Side-chain swaps in a nanobody against a Rotaria SAM domain-containing protein

The target is a SAM domain-containing protein from Rotaria, possibly one domain of it: MQSLHYNNGSIKLTRERATMVSRWESHEVARWIAGLAGIQSDISEIFLKHCINGAALEILLREDLIHMGIIKLDQQLILMQSIDLLLTLV

The starting binder is a nanobody, numbered sequentially along its chain, as is the target: QVQLVESGGGLVQAGGSLRLSCAASGSTSNIYAKGWYRQAPGKQRELVATILTDGGLIYADSVKGRFTISRDNAKNTVYLQMNSLKPEDTAVYYCRHHWRTGSFRSGYWGQGTQVTVSS

Backbone model:
Amino acid sequence: MQSLHYNNGSIKLTRERATMVSRWESHEVARWIAGLAGIQSDISEIFLKHCINGAALEILLREDLIHMGIIKLDQQLILMQSIDLLLTLV
Amino acid sequence: QVQLVESGGGLVQAGGSLRLSCAASGSTSNIYAKGWYRQAPGKQRELVATILTDGGLIYADSVKGRFTISRDNAKNTVYLQMNSLKPEDTAVYYCRHHWRTGSFRSGYWGQGTQVTVSS
């Protein structure tokens, strides 16, 4: 029966995505940011300016966004939730 | 309710080495990353190195090959071995612990320790 392999396959896919994301360069992160629903158009350039690569996404906090000049709360929350979903952080 | 205390900073000549320590007191459950940031006068605070709970390592490009982050979980201590120091490494170095509960994430900062590299 294939159900056990399917369940294990889901777990492997999640880890593979997080590993792939951790290898993203800054321009790949910025491109992903630009595609987020509800995100202001300048946010991707702010991420690129601060050289936020995929590895850094795992340790990025809301207070870091403030220091990057992203001061609107709704934008901060969209970013943090989207990063959590991308990295499958639960 | 975690307190982070850095030590090991000081004055050193270019080419020298220093080892920073960051001891944590209080509850350390839910910590998923520990690391070091630095801030030079007139510059923004920048990431230097981070060690993830699973052992993953993140280094700034400017320190790769010269700095090594490590930890001693029994002592709740994280270390930064800094070799081949340059005047450009002069900064206040801050320890940071990242913690989370569910999807909420936050961080603790230490008070900072000065590192000065003379030419």

All structures and binding effects here are predictions drawn from modelled interfaces, not measurements.

I would call the mutant T50N+G102R+G107W a predicted loss for binding, so the starting design remains the incumbent, the best so far. In the binder's CDR2, T50 rests against target I59, whereas N50, in a different pose, hydrogen-bonds to target T88. In CDR3, R102 lands near the like-charged target R62, and W107 finds no steady contact. Lost nonpolar packing and charge repulsion are both plausible costs.

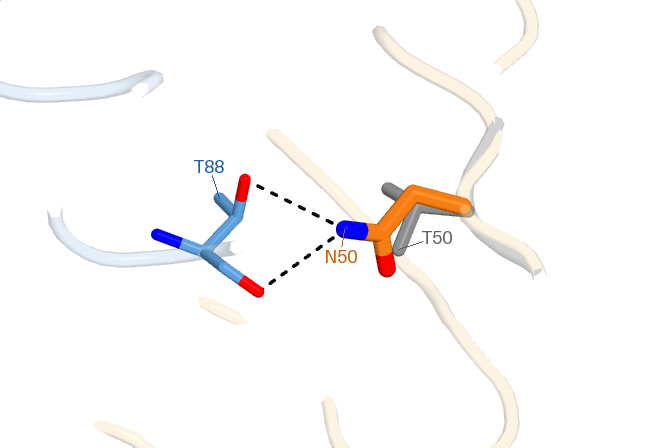
T50N beside target T88, with the old binder laid onto the new pose; old side chains are gray, new ones orange and target residues blue. These views use one predicted model apiece and draw its polar contacts as dashes; the text counts only contacts that most of the models share.

Following G56N+H98N+S106W, the complex is predicted to be more stable, and this mutant becomes the incumbent. In CDR3, the smaller N98 keeps the histidine's hydrogen bond to the backbone of target I59 but gives up its packing on target I59 and L61. Binder N56 has no steady partner, and W106 only grazes target L61. The benefit may lie in a shifted pose, where binder R96 also bonds to the target I59 backbone and framework Q44 meets target H50.

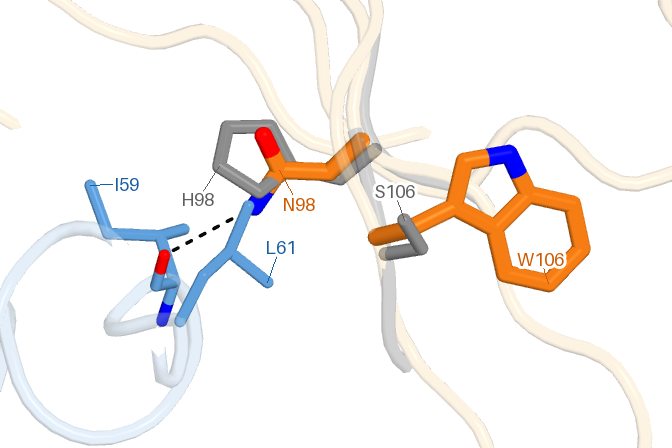
H98N and S106W with target I59 and L61.

A33W+T50W+I58Y likely makes a looser binder than the incumbent. Each aromatic ring finds a partner: W33 in CDR1 lies against target I59, L60 and D64, W50 against target C51 and I52, and Y58 against target K49 and H50. Yet binder positions 50 and 58 both leave target I59, and binder Q44 loses its hydrogen bonds as the pose moves. The added bulk seems to displace the binder from a better fit.

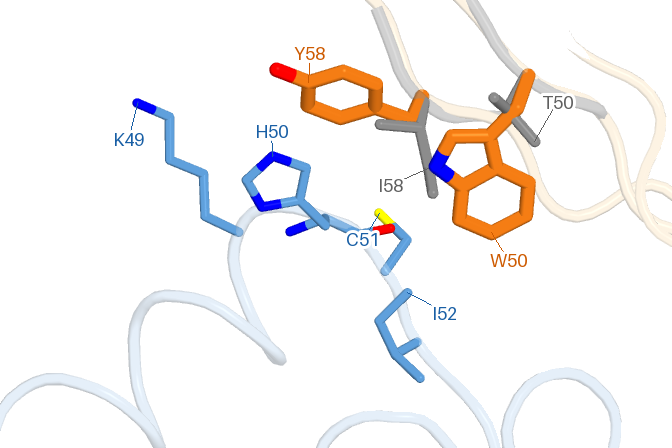
I58Y and T50W near target K49, H50, C51 and I52, with the old binder laid onto the new pose.

For L52A+R96L+G107N, the computed consequence is a large loss in complex formation, with no reliable pose. In the incumbent, binder R96 forms salt bridges with target E63 and D64, which leucine cannot do. Alanine also shortens the CDR2 side chain that leans on target E58, while N107 adds bulk close to target L61 and E63. Leaving the acidic pair without its positive partner is a likely contributor.

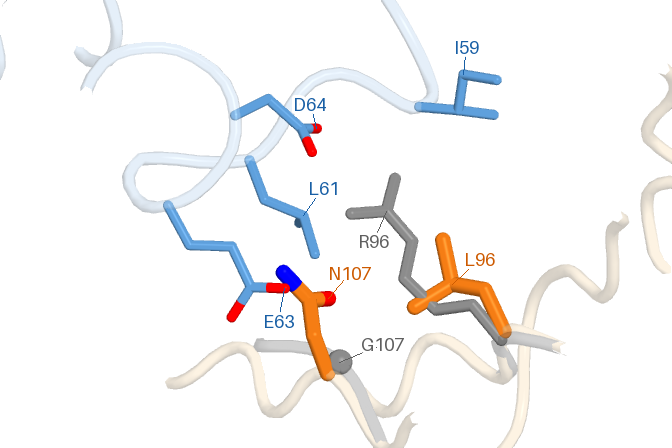
R96L and G107N laid onto the earlier pose, near target I59, L61, E63 and D64.

With I58M+R96I+G107V, modelled binding drops sharply, and the binder cannot be placed with confidence. Methionine preserves the nonpolar character of binder I58, which contacts target A55 and I59. Isoleucine at 96, however, offers target E63 and D64 no charge. Since binder G107 changes again too, the two CDR3 swaps cannot be told apart.

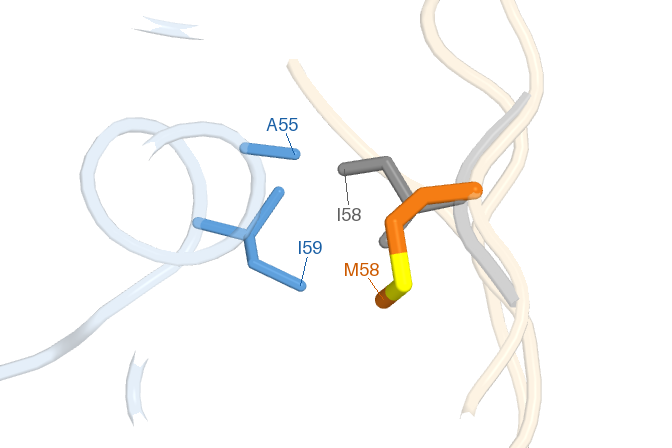
I58M laid onto the earlier pose, beside target A55 and I59.

I would judge Y32I+N98S+G107W a heavy predicted loss. No dependable pose emerges, even with binder R96 intact. Serine may be too short to reproduce the bond from binder N98 to the target I59 backbone. Binder Y32, in CDR1, and G107 only brush the target in the incumbent, but isoleucine removes the ring from one, and tryptophan may crowd the other.

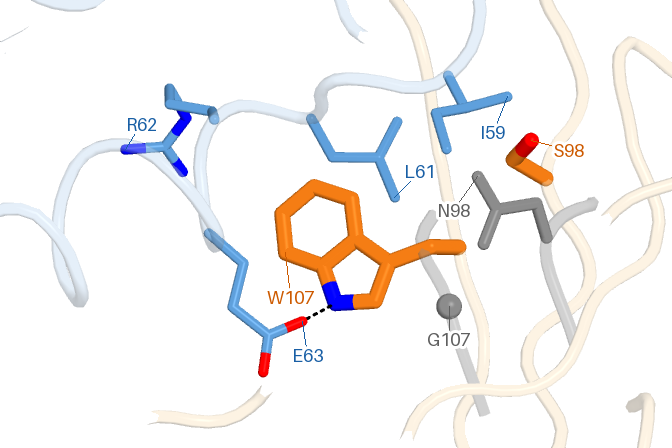
G107W and N98S with target I59, L61, R62 and E63.

After R96L+R105S+G107W, the complex is expected to be far less stable, and its geometry is uncertain. The swaps remove both CDR3 arginines: R96, which pairs with target E63 and D64, and R105, which pairs with target D84 and hydrogen-bonds to the target E58 backbone. Neither leucine nor serine can complement these acids, though W107 may share the blame.

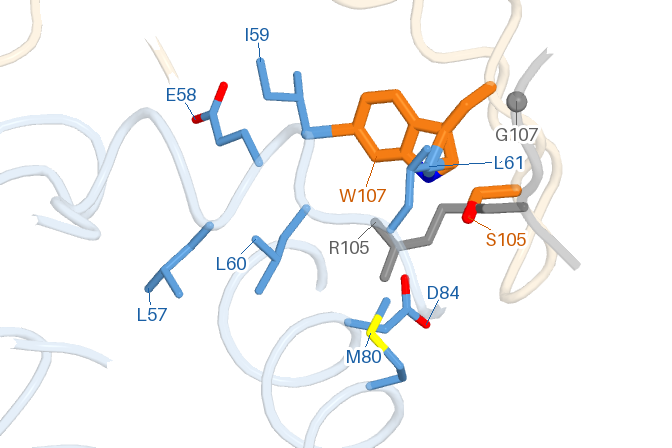
R105S and G107W with target residues L57 through L61, M80 and D84.

I58S+S103T+W106S likely gives a tighter binder, and it replaces the incumbent. The small S58 sits against target A56, where isoleucine lay on target A55 and I59. Binder T103 has no steady contact, and the restored S106 merely skims target L61. As the pose adjusts, binder A33 meets target I59 and framework Y37 meets target D64, while binder Q44 trades its hydrogen bonds for packing on target H67. Less bulk may let the surfaces settle together, although no single swap can be credited.

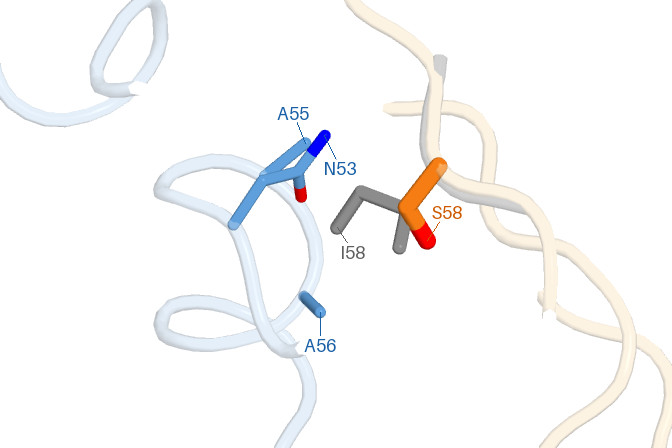
I58S near target N53, A55 and A56, with the old binder laid onto the new pose.

The predicted effect of R96K+N98H on complex formation is a large loss, leaving no trustworthy pose. Both binder positions hydrogen-bond to the backbone of target I59 in the incumbent. Lysine keeps the charge facing target E63 and D64, and histidine made its backbone bond in the starting design, so the contacts do not readily explain the result.

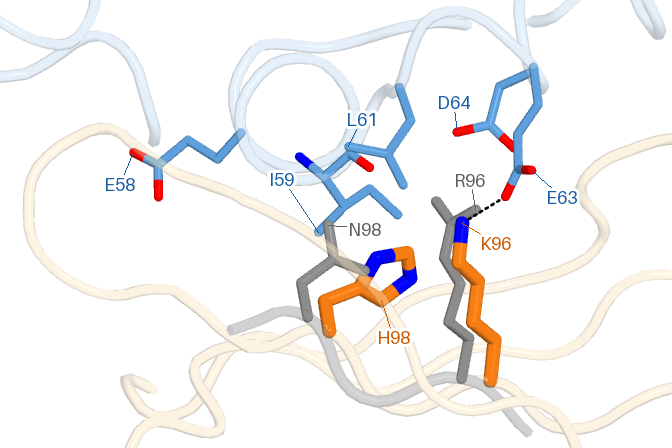
R96K and N98H with target E58, I59, L61, E63 and D64.

When G35R+S58N+R96W is tried, computed binding falls steeply and no convincing pose is found. Tryptophan removes the binder's charge opposite target E63 and D64. Arginine puts a long, charged chain where CDR1 glycine lies close to the nonpolar target I59, and asparagine enlarges the residue against target A56. Crowding may compound the lost salt bridges.

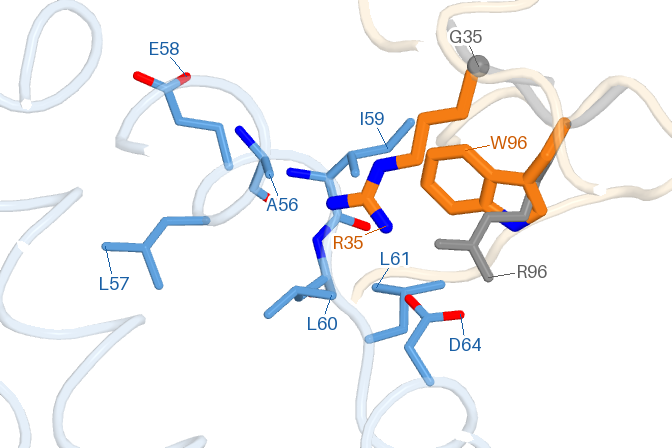
R96W and G35R laid onto the earlier pose, near target residues A56 through L61 and D64.

I would count Y32F+G35L+S106R as a major predicted loss. Lacking the hydroxyl, binder F32 loses the tyrosine's hydrogen bond to the target E58 backbone, and R106 hardly reaches target L61. Binder L35 does pack on target I59, but the pose shifts, binder L47 and T50 come away from that residue, and binder Y37 leaves target D64. The leucine appears to displace existing contacts in making its own.

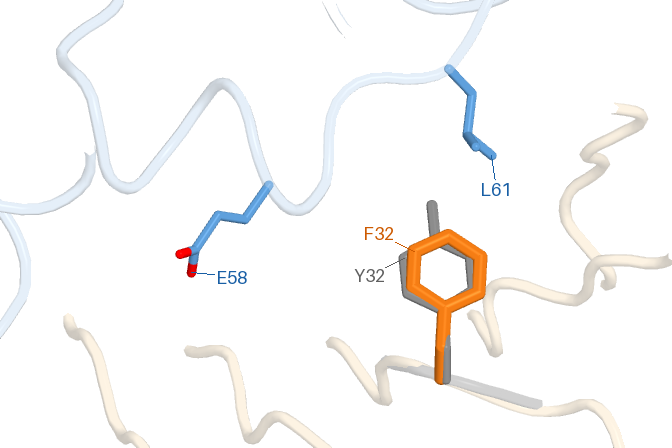
Y32F beside target E58 and L61, with the old binder laid onto the new pose.

Following Y32F+L52I+N56I, the modelled complex is much less stable. Binder F32 again lacks the bond to target E58, and I52 keeps the leucine's contact with target E58 but not A55. Binder N56 hydrogen-bonds to target S22 in the incumbent, whereas isoleucine can only rest against it. Nearby, binder D54 and L57 lose their bonds to target S22 and N53. New interactions, including a salt bridge from binder D54 to target R15, apparently do not compensate.

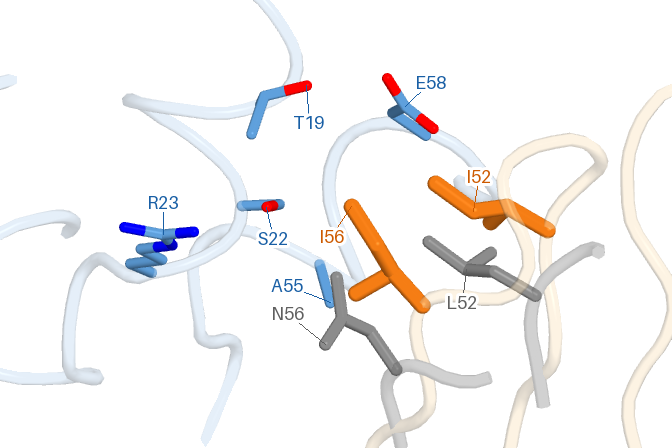
L52I and N56I with target T19, S22, R23, A55 and E58.

L57A+Y59W+N98D likely weakens the binder greatly, and yields no credible pose. In CDR2, L57 bonds to target N53 through its backbone, which alanine retains, and Y59 has only a glancing contact with target C51. Binder N98 is the clearer suspect: aspartate has a similar shape, but cannot donate a hydrogen bond to the target I59 backbone and brings negative charge to an acidic surface.

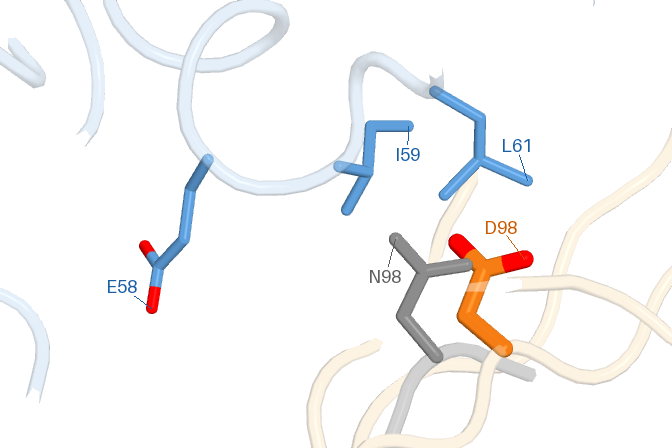
N98D with target E58, I59 and L61.

For A33Y+N56S+R105K, the expected consequence is a severe loss, with the binder's position unresolved. Tyrosine may not fit where binder A33 touches target I59, and serine shortens the side chain that reaches target S22. Lysine keeps the charge of binder R105, but its single amino group would struggle to pair with target D84 while also bonding to the backbone of target E58 and L60.

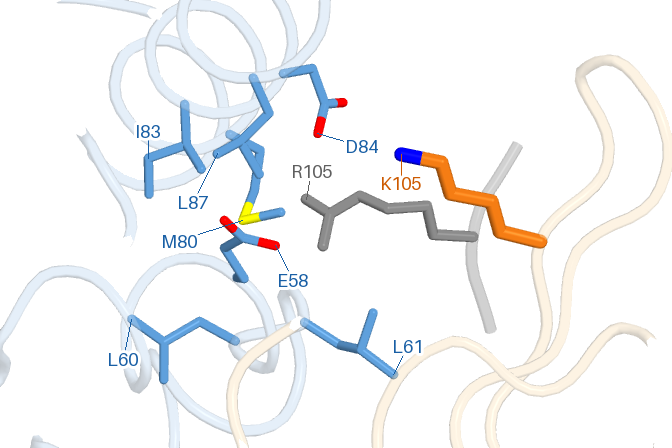
R105K laid onto the earlier pose, near target E58, L60, L61, D84 and L87.

With Y32W+L52H+L57N, predicted binding drops a long way. Binder W32 lies against target E58 without the tyrosine's hydrogen bond, while H52 preserves the leucine's contacts with target A55 and E58. Binder N57 loses the backbone bond to target N53, suggesting that CDR2 sits differently. Binder S58 also parts from target A56, and framework Q44 and R45 from target H67.

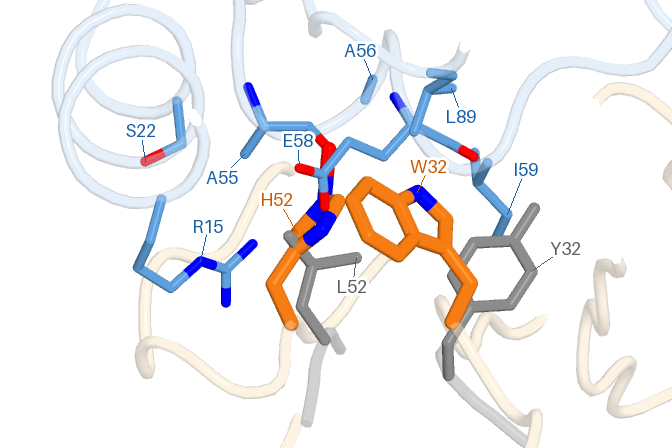
L52H and Y32W with target S22, A55, A56, E58 and I59.

I would call Y59I+R96K a predicted gain, and it becomes the incumbent. Binder K96 keeps the salt bridge to target D64 and the bond to the target I59 backbone, gives up target E63 and L61, and packs on target I59. The binder's own I59 makes no steady contact. Binder Y32, L47 and N98 gain packing on target E58, A56 and I59, respectively. Lysine at 96 is therefore workable, so its earlier loss may reflect the accompanying N98H or the absence of Y59I.

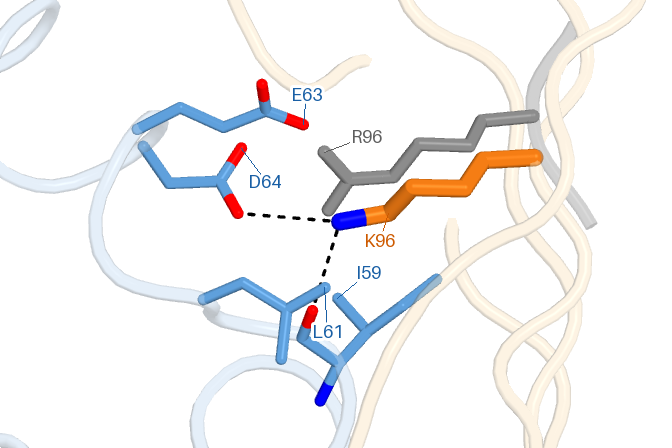
R96K with target I59, L61, E63 and D64.

After G35Y+T50I, the complex is computed to be far less stable, and no pose is well supported. Binder G35 and T50 both adjoin target I59, with T50 also against target A55. Larger nonpolar side chains might seem suited to this patch, but the result suggests there is little room for them, in keeping with the other enlargements at these positions.

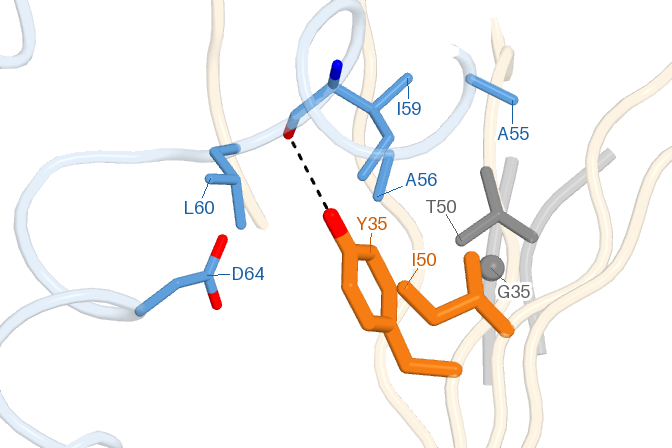
T50I and G35Y laid onto the earlier pose, near target A55, A56, I59, L60 and D64.

K34Y+L52V+N98F likely makes a much looser binder than the incumbent. Binder F98 packs on target I59 and L61 but cannot form the asparagine's backbone bond. The shorter V52 loses target S22, and Y34 in CDR1 has no steady partner. Binder K96 gains a salt bridge to target E63, yet binder A33 leaves target I59 and Y37 leaves target D64. Nonpolar contact seems a poor substitute for the hydrogen bond at 98.

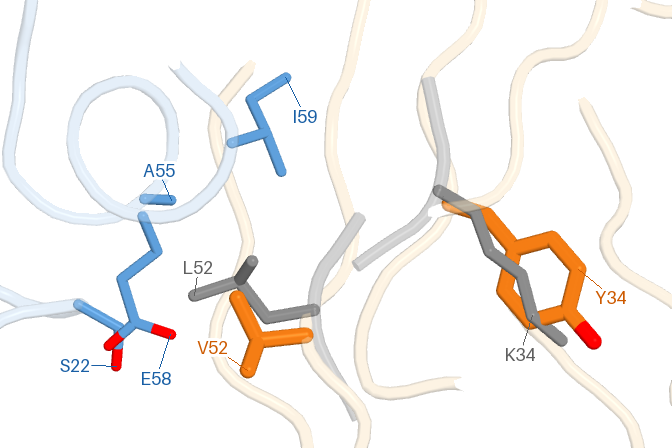
L52V and K34Y with target S22, A55, E58 and I59.

The best design overall carries G56N+I58S+Y59I+R96K+H98N+S103T. It is predicted to bind far better than the start, through a confidently modelled interface: QVQLVESGGGLVQAGGSLRLSCAASGSTSNIYAKGWYRQAPGKQRELVATILTDGNLSIADSVKGRFTISRDNAKNTVYLQMNSLKPEDTAVYYCKHNWRTGTFRSGYWGQGTQVTVSS

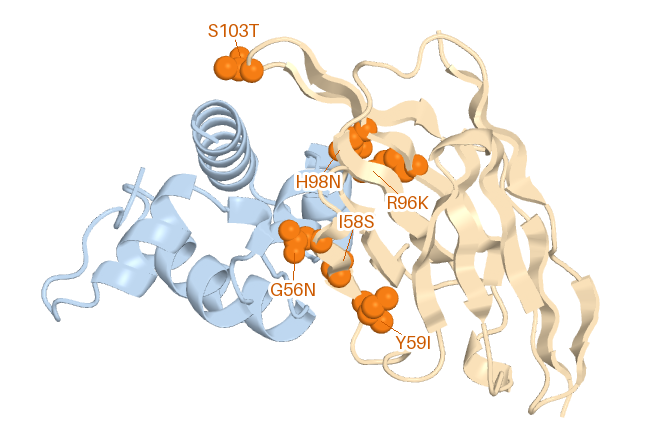
The final complex, with the target pale blue, the binder pale orange and side chains that differ from the start as orange spheres.

The predictions favor a binder that fits closely around target I59 and answers the neighboring acids with positive charge. Binder A33, L47 and T50 enclose that isoleucine, while K96 and N98 bond to its backbone. Position 96 calls for lysine or arginine opposite target D64, and position 105 for arginine opposite target D84. Hydrogen-bond donors are preferred at 32 and 98, namely tyrosine for the target E58 backbone and asparagine for that of I59. In CDR2, L52 covers target A55 and E58, a small S58 suits target A56, and polar D54 and N56 engage target S22. The framework contributes too, with Y37 on target D64, Q44 and R45 on target H67, and R45 and W109 on target E63.

The same predictions argue against neutral residues at binder 96, an acid at 98, loss of the hydroxyl at 32, and extra bulk at 33, 35, 50 or 107. Because every mutant combines several swaps, these preferences are inferences, best supported where different substitutions at one position point the same way.